The binder covered a mixed surface on a DUF4476 domain-containing protein from Flavobacteriaceae: a greasy patch of strands, a basic loop and part of a hydrophobic helix. It was a 68-residue minibinder with two helices. All structures and binding effects described here were inferred by computation, not observed.

Target sequence: MKMKNYFWIIFVLLIITSCQFNKQKEEKYYPFTDLEISAIKKDSENNFEIKDSAAIQEISSFLKKLSSEDLIKGKRLHGAEKLCDIIIKNSTDDDIQIFISSHKKDGITADFLQERQADNFTYFLGRLYDANKFVHLFEKHGLNCDE

Starting binder sequence: NPKKKRELRKQLKLPTAQLHSSIPVALKKVEDAANDGSEPDWPELGEDIDDIIGTIIDIIKIIIALNQ

Predicted starting complex, target first:
């Protein structure tokens, strides 16, 4: 049993490496340091946007306090129910997309993605667990995920 | 149905991005153990591999649905 698990793990890693999914090792890149938010919107058919400078500053301050340790990579969130999609319009770099989800075990989570125009590829920046405070910041400023 | 296909393609964003980020996390654990002259945490690495396989399955299910 134990030896079969190691064989299986090593075999899968060799296959993935052979496919060169890691051709460009992603440098430690943390896009929130230079983040300049111009607007925050729900990725939906309505046109509601948060443009108020005080609201933007509060949300930007929250994001800039996050560290790479707060954003978890490599974990699958199975069975999560999607609550909303948020787009952070960034004036200094590519926009950030945030998927807010609810899961019975893990509660509210926020998955951060960035579609980088230079690569024409969407990168997973990580998952914030216990994202209730983050969702409440959006709700405080009129962006409701339960709609 | 083009509306359904657009929604399914939109659903591929998260698992595809997750897969791309998950593989380096697992490989780094193996690399770090090799550099230290130690064994990786095999149970933890096994969980990482299970997560990768589960994500691949999620992607495959969406691709199958797109070809319906």
């Amino acid at each position: 049993m134990k030896m079969k698990n190691y064989f299986w793990i090593i075999f899968v890693l060799l296959i993935i490496t052979s496919c060169q999914f890691n051709k460009q090792k992603e440098e430690k890149y943390y896009p929130f340091t230079d983040l300049e938010i111009s607007a925050i919107k729900k990725d939906s058919e309505n046109n509601f946007e948060i443009k108020d400078s005080a609201a933007i500053q509060e949300i930007s301050s929250f994001l800039k306090k996050l560290s790479s340790e707060d954003l978890i990579k490599g974990k699958r969130l199975h069975g999560a129910e999607k609550l909303c999609d948020i787009i952070i319009k960034n004036s200094t770099d590519d926009d950030i997309q945030i998927f807010i989800s609810s899961h019975k075990k893990d509660g509210i989570t926020a998955d951060f993605l960035q579609e980088r125009q230079a690569d024409n590829f969407t990168y997973f920046l990580g998952r914030l667990y216990d994202a209730n405070k983050f969702v409440h910041l959006f709700e405080k400023h009129g962006l409701n995920c339960d709609e | 149905n083009p509306k359904k296909k657009r929604e399914l393609r939109k659903q591929l964003k998260l698992p595809t991005a997750q897969l791309h980020s998950s593989i380096p996390v697992a490989l780094k654990k193996v690399e770090d153990a090799a550099n230290d002259g130690s064994e990786p945490d095999w149970p933890e690495l096994g969980e990482d591999i299970d997560d990768i396989i589960g994500t691949i399955i999620d992607i495959i299910k969406i691709i199958i649905a797109l070809n319906q």

At the start, Leu14, Ala17, Gln18 and Ser21 of the binder's first helix surrounded target Phe124 on the strands. In its second helix, Glu47, Asp48 and Asp58 formed salt bridges with target loop residues Lys75 and Arg76, while Trp42 and Ile49 met the target helix. Each trial modified the best design so far, called the working design. Replacements always refer to the binder.

## Trial 1

Judged against the working design, p.Asp48Leu conferred essentially no change in predicted binding. This second-helix position exchanged a salt bridge with target Lys75 for packing against Gly74, and binder Glu7 gained a bridge to target Lys82. The lost charge pair appeared dispensable or compensated. The replacement was not kept.

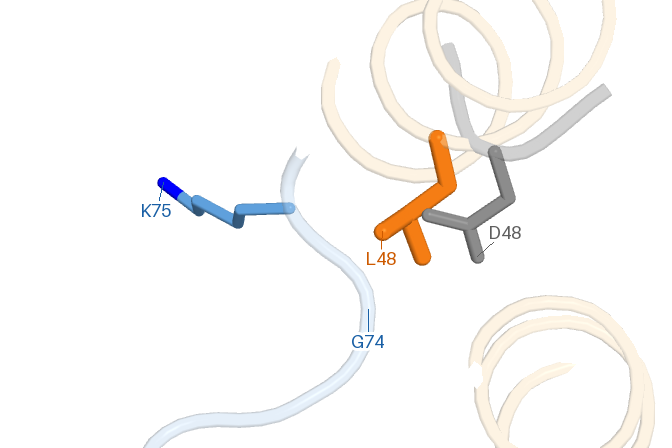
The p.Asp48Leu site with target Gly74 and Lys75, showing the old side chain in gray, the new in orange and target residues in blue. Dashes in these pictures mark polar contacts in a single prediction; some don't hold up in repeat predictions, and the text doesn't count them.

## Trial 2

When p.Ser22Met/p.Glu31Gln was introduced in the first helix, the complex was predicted to be tighter. Ser22 had only grazed target Gly74, whereas the longer, flexible methionine lay along Gly74, Lys75 and Arg76. Position 31 had no lasting contact in either form. Better coverage of the loop was a plausible cause, although neither replacement was tested alone. Both were carried forward.

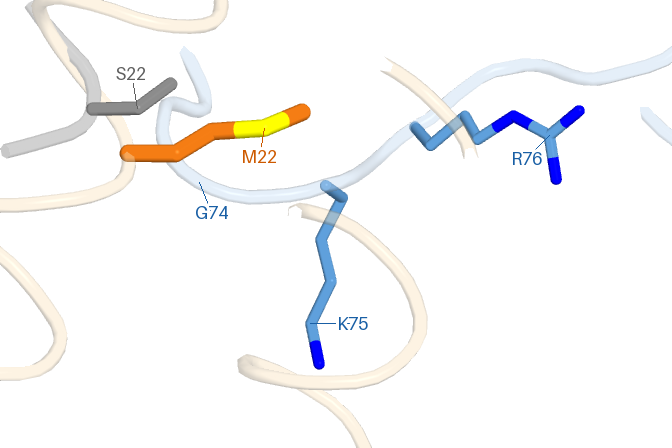
The p.Ser22Met site with target Gly74, Lys75 and Arg76.

## Trial 3

The p.Leu19Phe/p.Ser38Thr variant was a stronger predicted binder than the working design. Neither position, in the first helix and a loop respectively, held a contact before or after, so direct interactions did not explain the gain. Elsewhere, binder Val25 settled against target Gly74, and the backbone of binder Gly54 formed a hydrogen bond with target Arg76. Both replacements were kept.

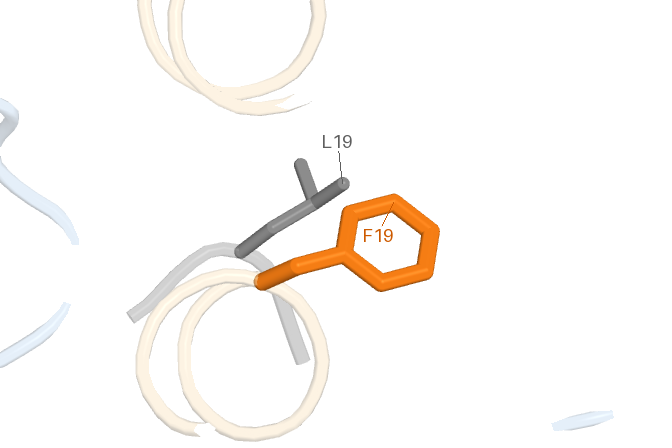
The p.Leu19Phe site, with no target residue near enough to draw.

## Trial 4

Relative to the working design, p.Ile49Trp left predicted binding about the same. In the second helix, isoleucine had rested on target Trp8 and Val12, and tryptophan met Phe11 instead. One hydrophobic contact surface apparently substituted for another, and Ile49 was retained.

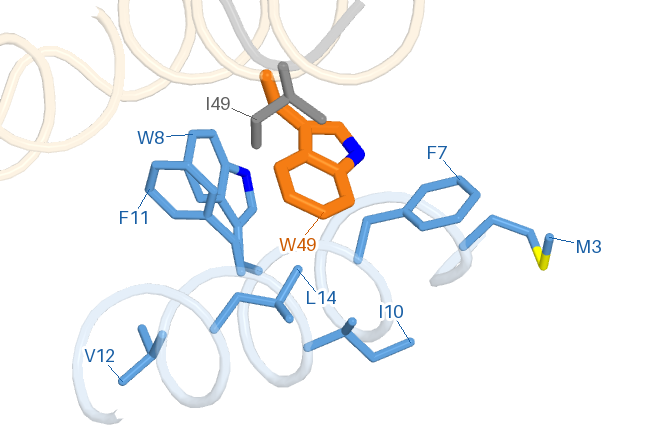
The p.Ile49Trp site with target helix residues including Trp8, Phe11 and Val12.

## Trial 5

With p.Gly54Leu in the second helix, the modelled complex was about as tight as before. Packing by leucine against target Arg76 replaced the backbone hydrogen bond to that residue. Binder His20 and Asp51 gained contacts, while Ala17 lost target Thr122. These changes may have offset each other, and Gly54 stayed.

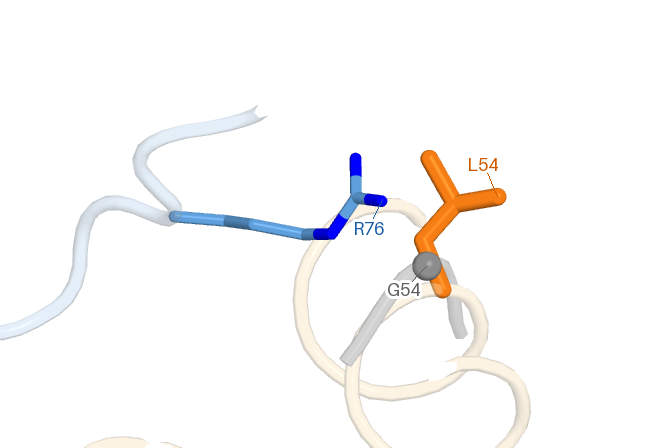
The p.Gly54Leu site with target Arg76.

## Trial 6

The p.Met22Pro/p.Leu27Met variant was predicted to bind far more weakly. Of the target loop residues that Met22 had covered, proline kept only Gly74, and nearby binder Val25 lost Lys73 and Gly74. Met27 reached target Leu13 and Thr17, where leucine had only brushed the target. Proline lacks a backbone amide hydrogen and may have distorted the first helix, although its effect was not isolated. The pair was discarded.

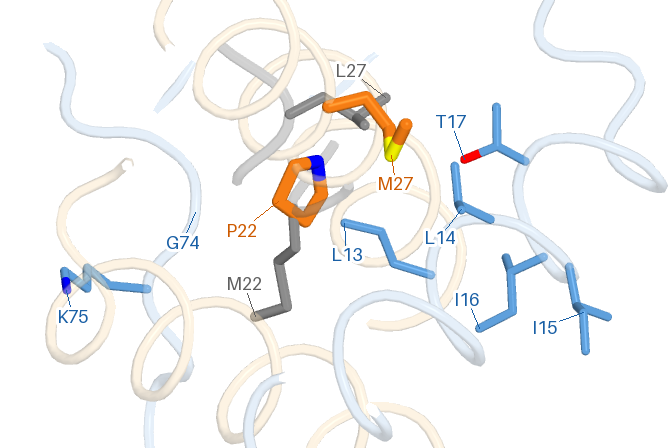
The p.Met22Pro/p.Leu27Met sites with target residues including Leu13, Thr17, Gly74 and Lys75.

## Trial 7

Compared with the working design, p.Pro24Gln conferred improved predicted binding. Proline had scarcely reached target Asn22, whereas glutamine packed against Lys23. The gain came despite binder Lys10 losing a salt bridge and a hydrogen bond. The new contact, a more regular first helix or both could have been responsible. Gln24 was carried forward.

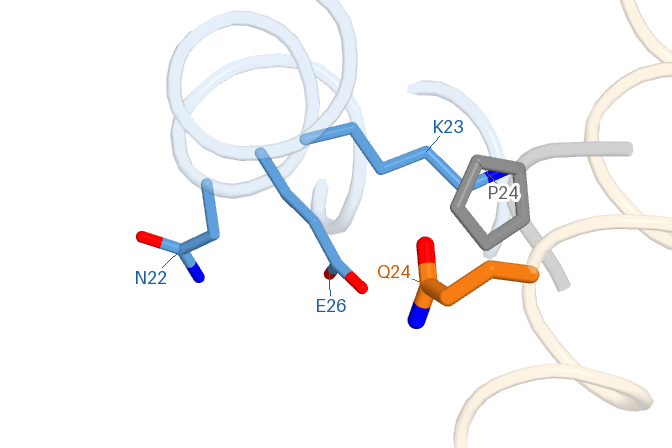
The p.Pro24Gln site with target Asn22, Lys23 and Glu26.

## Trial 8

When p.Ala17Leu/p.Gln18Trp was introduced, the predicted complex was far weaker, and the binder could not be placed reliably. In the first helix, Ala17 had fitted against target Leu113, Thr122 and Phe124, with Gln18 also on Phe124. Enlarging both probably crowded this closely packed patch, but no dependable structure was available to show it. Neither was kept.

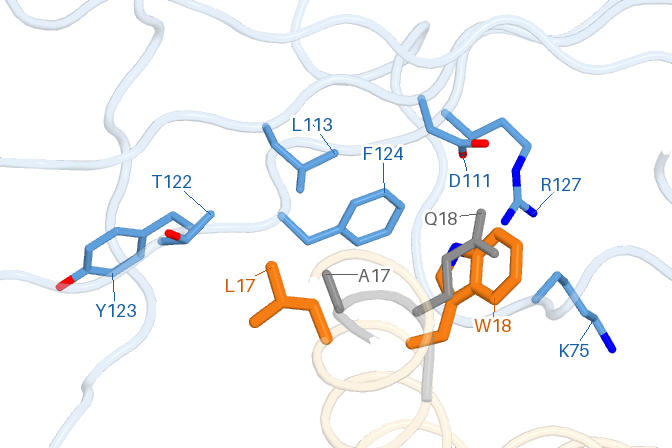
The p.Ala17Leu/p.Gln18Trp sites with target residues including Leu113, Thr122 and Phe124.

## Trial 9

The p.Val25His/p.Gln31Glu variant was a weaker predicted binder than the working design. Val25 had covered target Lys73 and Gly74, but the larger, more polar histidine touched only Lys73. Position 31, further along the first helix, lost a marginal contact with target Lys23, and the binder shifted. A poorer fit against the loop was one possible cause. The pair was dropped.

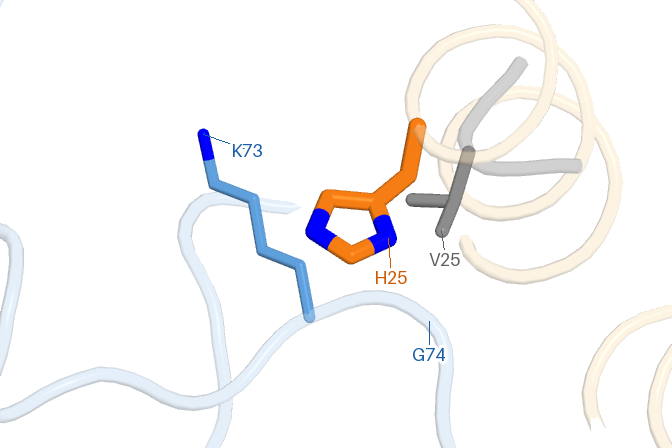
The p.Val25His site with target Lys73 and Gly74.

## Trial 10

Measured against the working design's model, p.Met22Ala/p.Asp58Ser conferred diminished predicted binding. Shortening one side chain in each helix removed both the packing along target Gly74 to Arg76 and the salt bridge to Arg76. The binder moved, and its Val25 and Asp51 also lost the loop. This suggested that the loop was an anchor, without separating the two effects. Neither replacement was kept.

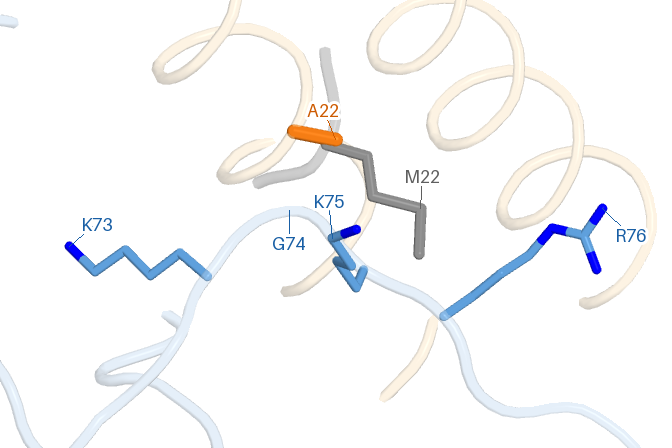
The p.Met22Ala site with target Lys73, Gly74, Lys75 and Arg76.

## Trial 11

With p.Gln18Trp/p.Asp58Gln, the complex was predicted to be weaker. Trp18 kept target Phe124, added Arg76 and Leu77, and formed a hydrogen bond with Asp111. However, neutral Gln58 gave up the salt bridge to Arg76, and binder Leu14 lost Phe124 as the binder shifted. The new contacts apparently did not repay these losses, and the pair was discarded. Because Trp18 was accommodated here, Leu17 may have contributed to the larger loss in trial 8.

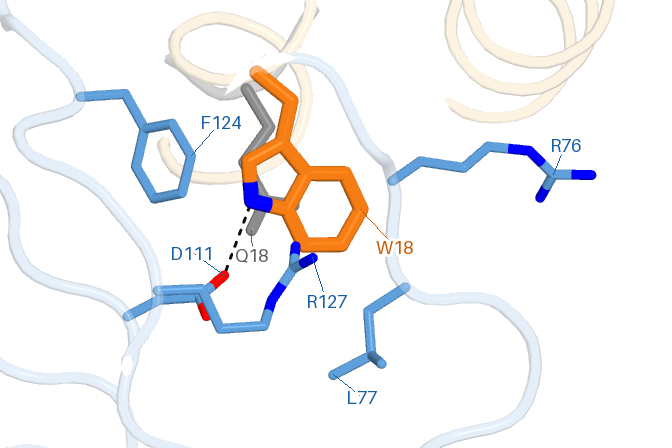
The p.Gln18Trp site with target residues including Arg76, Leu77, Asp111 and Phe124.

## Trial 12

The p.Phe19Leu/p.Met22Leu variant differed little from the working design in predicted binding. The binder shifted, and Leu22 held target Gly74 and Lys75 but not Arg76. Position 19 had no persistent contact either way. A sizeable nonpolar side chain thus seemed sufficient at position 22, and phenylalanine seemed inessential at 19. The working design was unchanged.

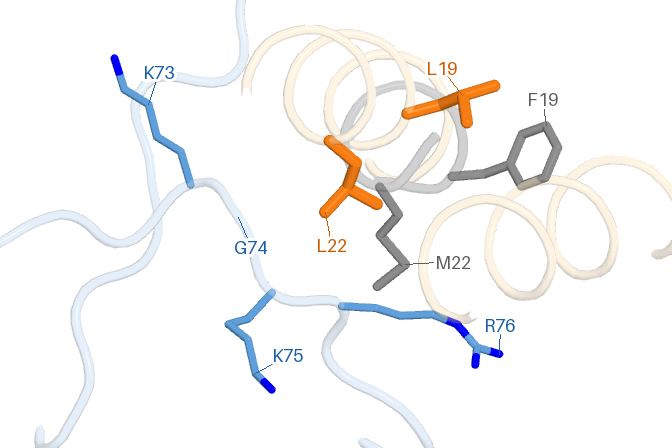
The p.Phe19Leu/p.Met22Leu sites with target Lys73, Gly74, Lys75 and Arg76.

## Trial 13

Judged against the working design, p.Lys61Leu made no appreciable difference to predicted binding. Neither side chain at this second-helix position engaged the target. Binder Lys10 gained a salt bridge to target Asp85 but also approached the like-charged Lys82. Lys61 was retained.

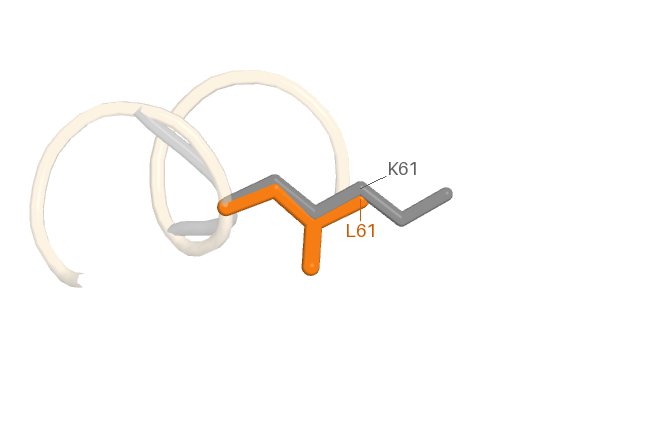
The p.Lys61Leu site, with the old binder laid onto the new pose and no target residue near enough to draw.

## Trial 14

When p.Val25Ala/p.Asp48Glu was introduced, the modelled complex was weaker. Alanine lost the hold that valine had on target Lys73 and Gly74, while either acid at position 48 only skimmed Gly74. Lost packing at position 25 was the likelier cause, consistent with trial 9. The pair was dropped.

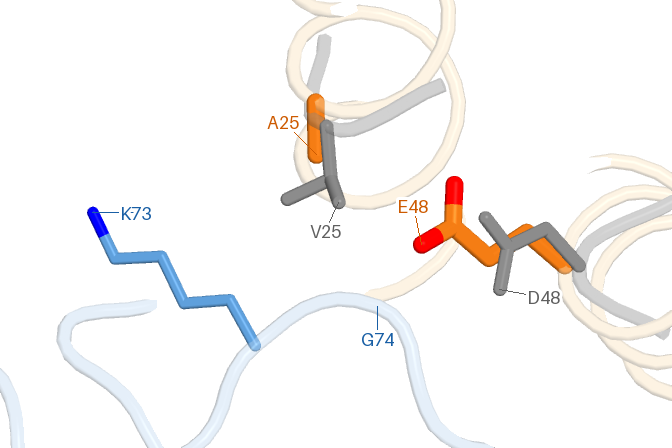
The p.Val25Ala/p.Asp48Glu sites with target Lys73 and Gly74.

## Trial 15

The p.Lys3Glu/p.Lys10Trp variant was predicted to bind more weakly than the working design. Early in the first helix, position 3 lost a faint contact with target Glu45, and position 10 lost its salt bridge to Asp43. Tryptophan packed against target Asp43, Asp85, Gln97 and Phe99, with a hydrogen bond to Asp85, and the binder shifted. Removing positive charge near these acidic residues may have outweighed the added packing. Neither replacement was kept.

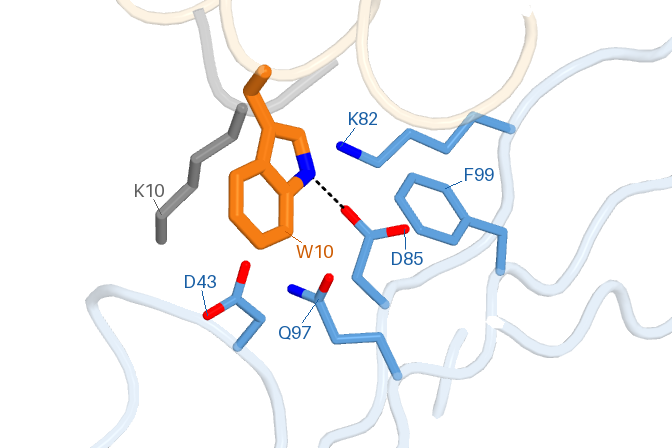
The p.Lys10Trp site with target Asp43, Lys82, Asp85, Gln97 and Phe99.

## Trial 16

Relative to the working design, p.Gln31Tyr/p.Gly54Glu conferred diminished predicted binding. Tyr31 lost the slight contact of glutamine with target Lys23. Glu54 leaned on target Arg76, which glycine had only grazed, but formed no salt bridge despite the opposite charges. The binder shifted, and the contacts offered no clear explanation for the decline. The pair was discarded.

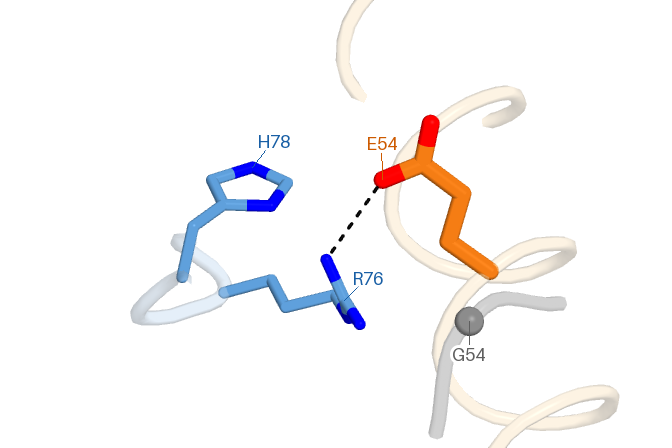
The p.Gly54Glu site with target Arg76 and His78.

## Trial 17

With p.Gln11Met/p.Pro15Lys, the complex was predicted to be far tighter. Neither first-helix position had held a contact before, and afterwards only Lys15 lightly touched target Leu77. Elsewhere, binder Arg6 gained a salt bridge to target Asp43, and binder Lys10 gained one to Asp85 while nearing Lys82. The latter changes had brought no benefit in trial 13. Removing proline may have steadied the helix carrying Leu14 and Ala17, although the two replacements were not separated. Both were kept.

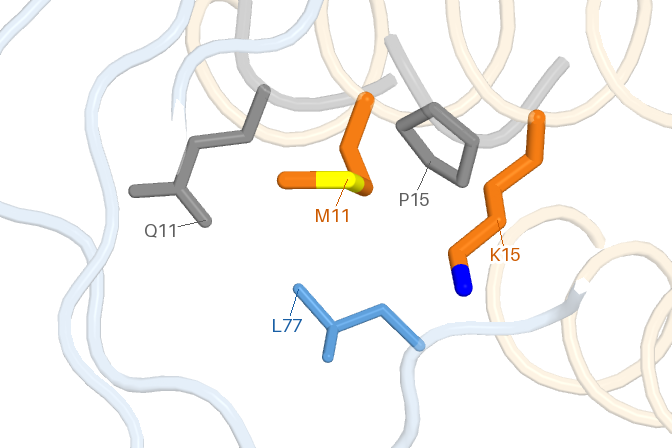
The p.Gln11Met/p.Pro15Lys sites with target Leu77.

## Final design and preferences of the target

The best design carried p.Gln11Met/p.Pro15Lys/p.Leu19Phe/p.Ser22Met/p.Pro24Gln/p.Glu31Gln/p.Ser38Thr. It was predicted to bind far better than the starting design, and its interface was modelled with confidence.

Final binder sequence: NPKKKRELRKMLKLKTAQFHSMIQVALKKVQDAANDGTEPDWPELGEDIDDIIGTIIDIIKIIIALNQ

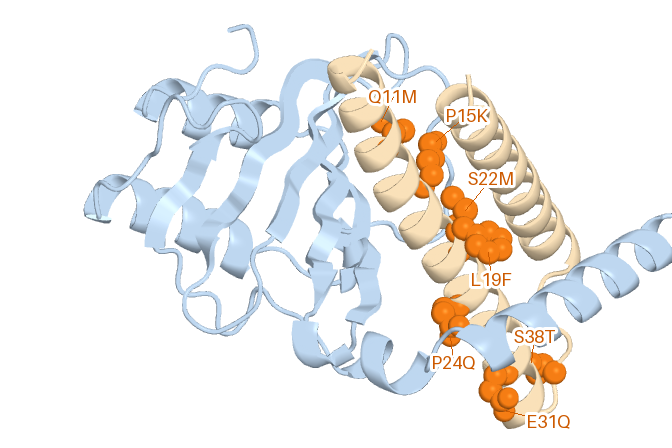
The final complex, with the target in pale blue, the binder in pale orange and side chains that differ from the start as orange spheres.

The predictions favored a proline-free stretch of first helix lying across the target strands, with hydrophobic Leu14, small Ala17, and polar Gln18 and Ser21 around target Phe124. Against the target loop from Lys73 to Arg76, they favored methionine or leucine at binder position 22, valine at 25 and an acid at 58 to pair with Arg76. Basic residues at binder positions 6 and 10 suited target Asp43 and Asp85, while Gln24, Trp42 and Ile49 covered the target's helical region. Leucine at 48, 54 or 61 and tryptophan at 49 were tolerated without predicted gain.

The predictions disfavored variants that added bulk at 17 and 18, shortened 22 or 25, put proline at 22, or removed the charge at 10 or 58. Each of these changes was tested alongside another, so the individual preferences remained inferences.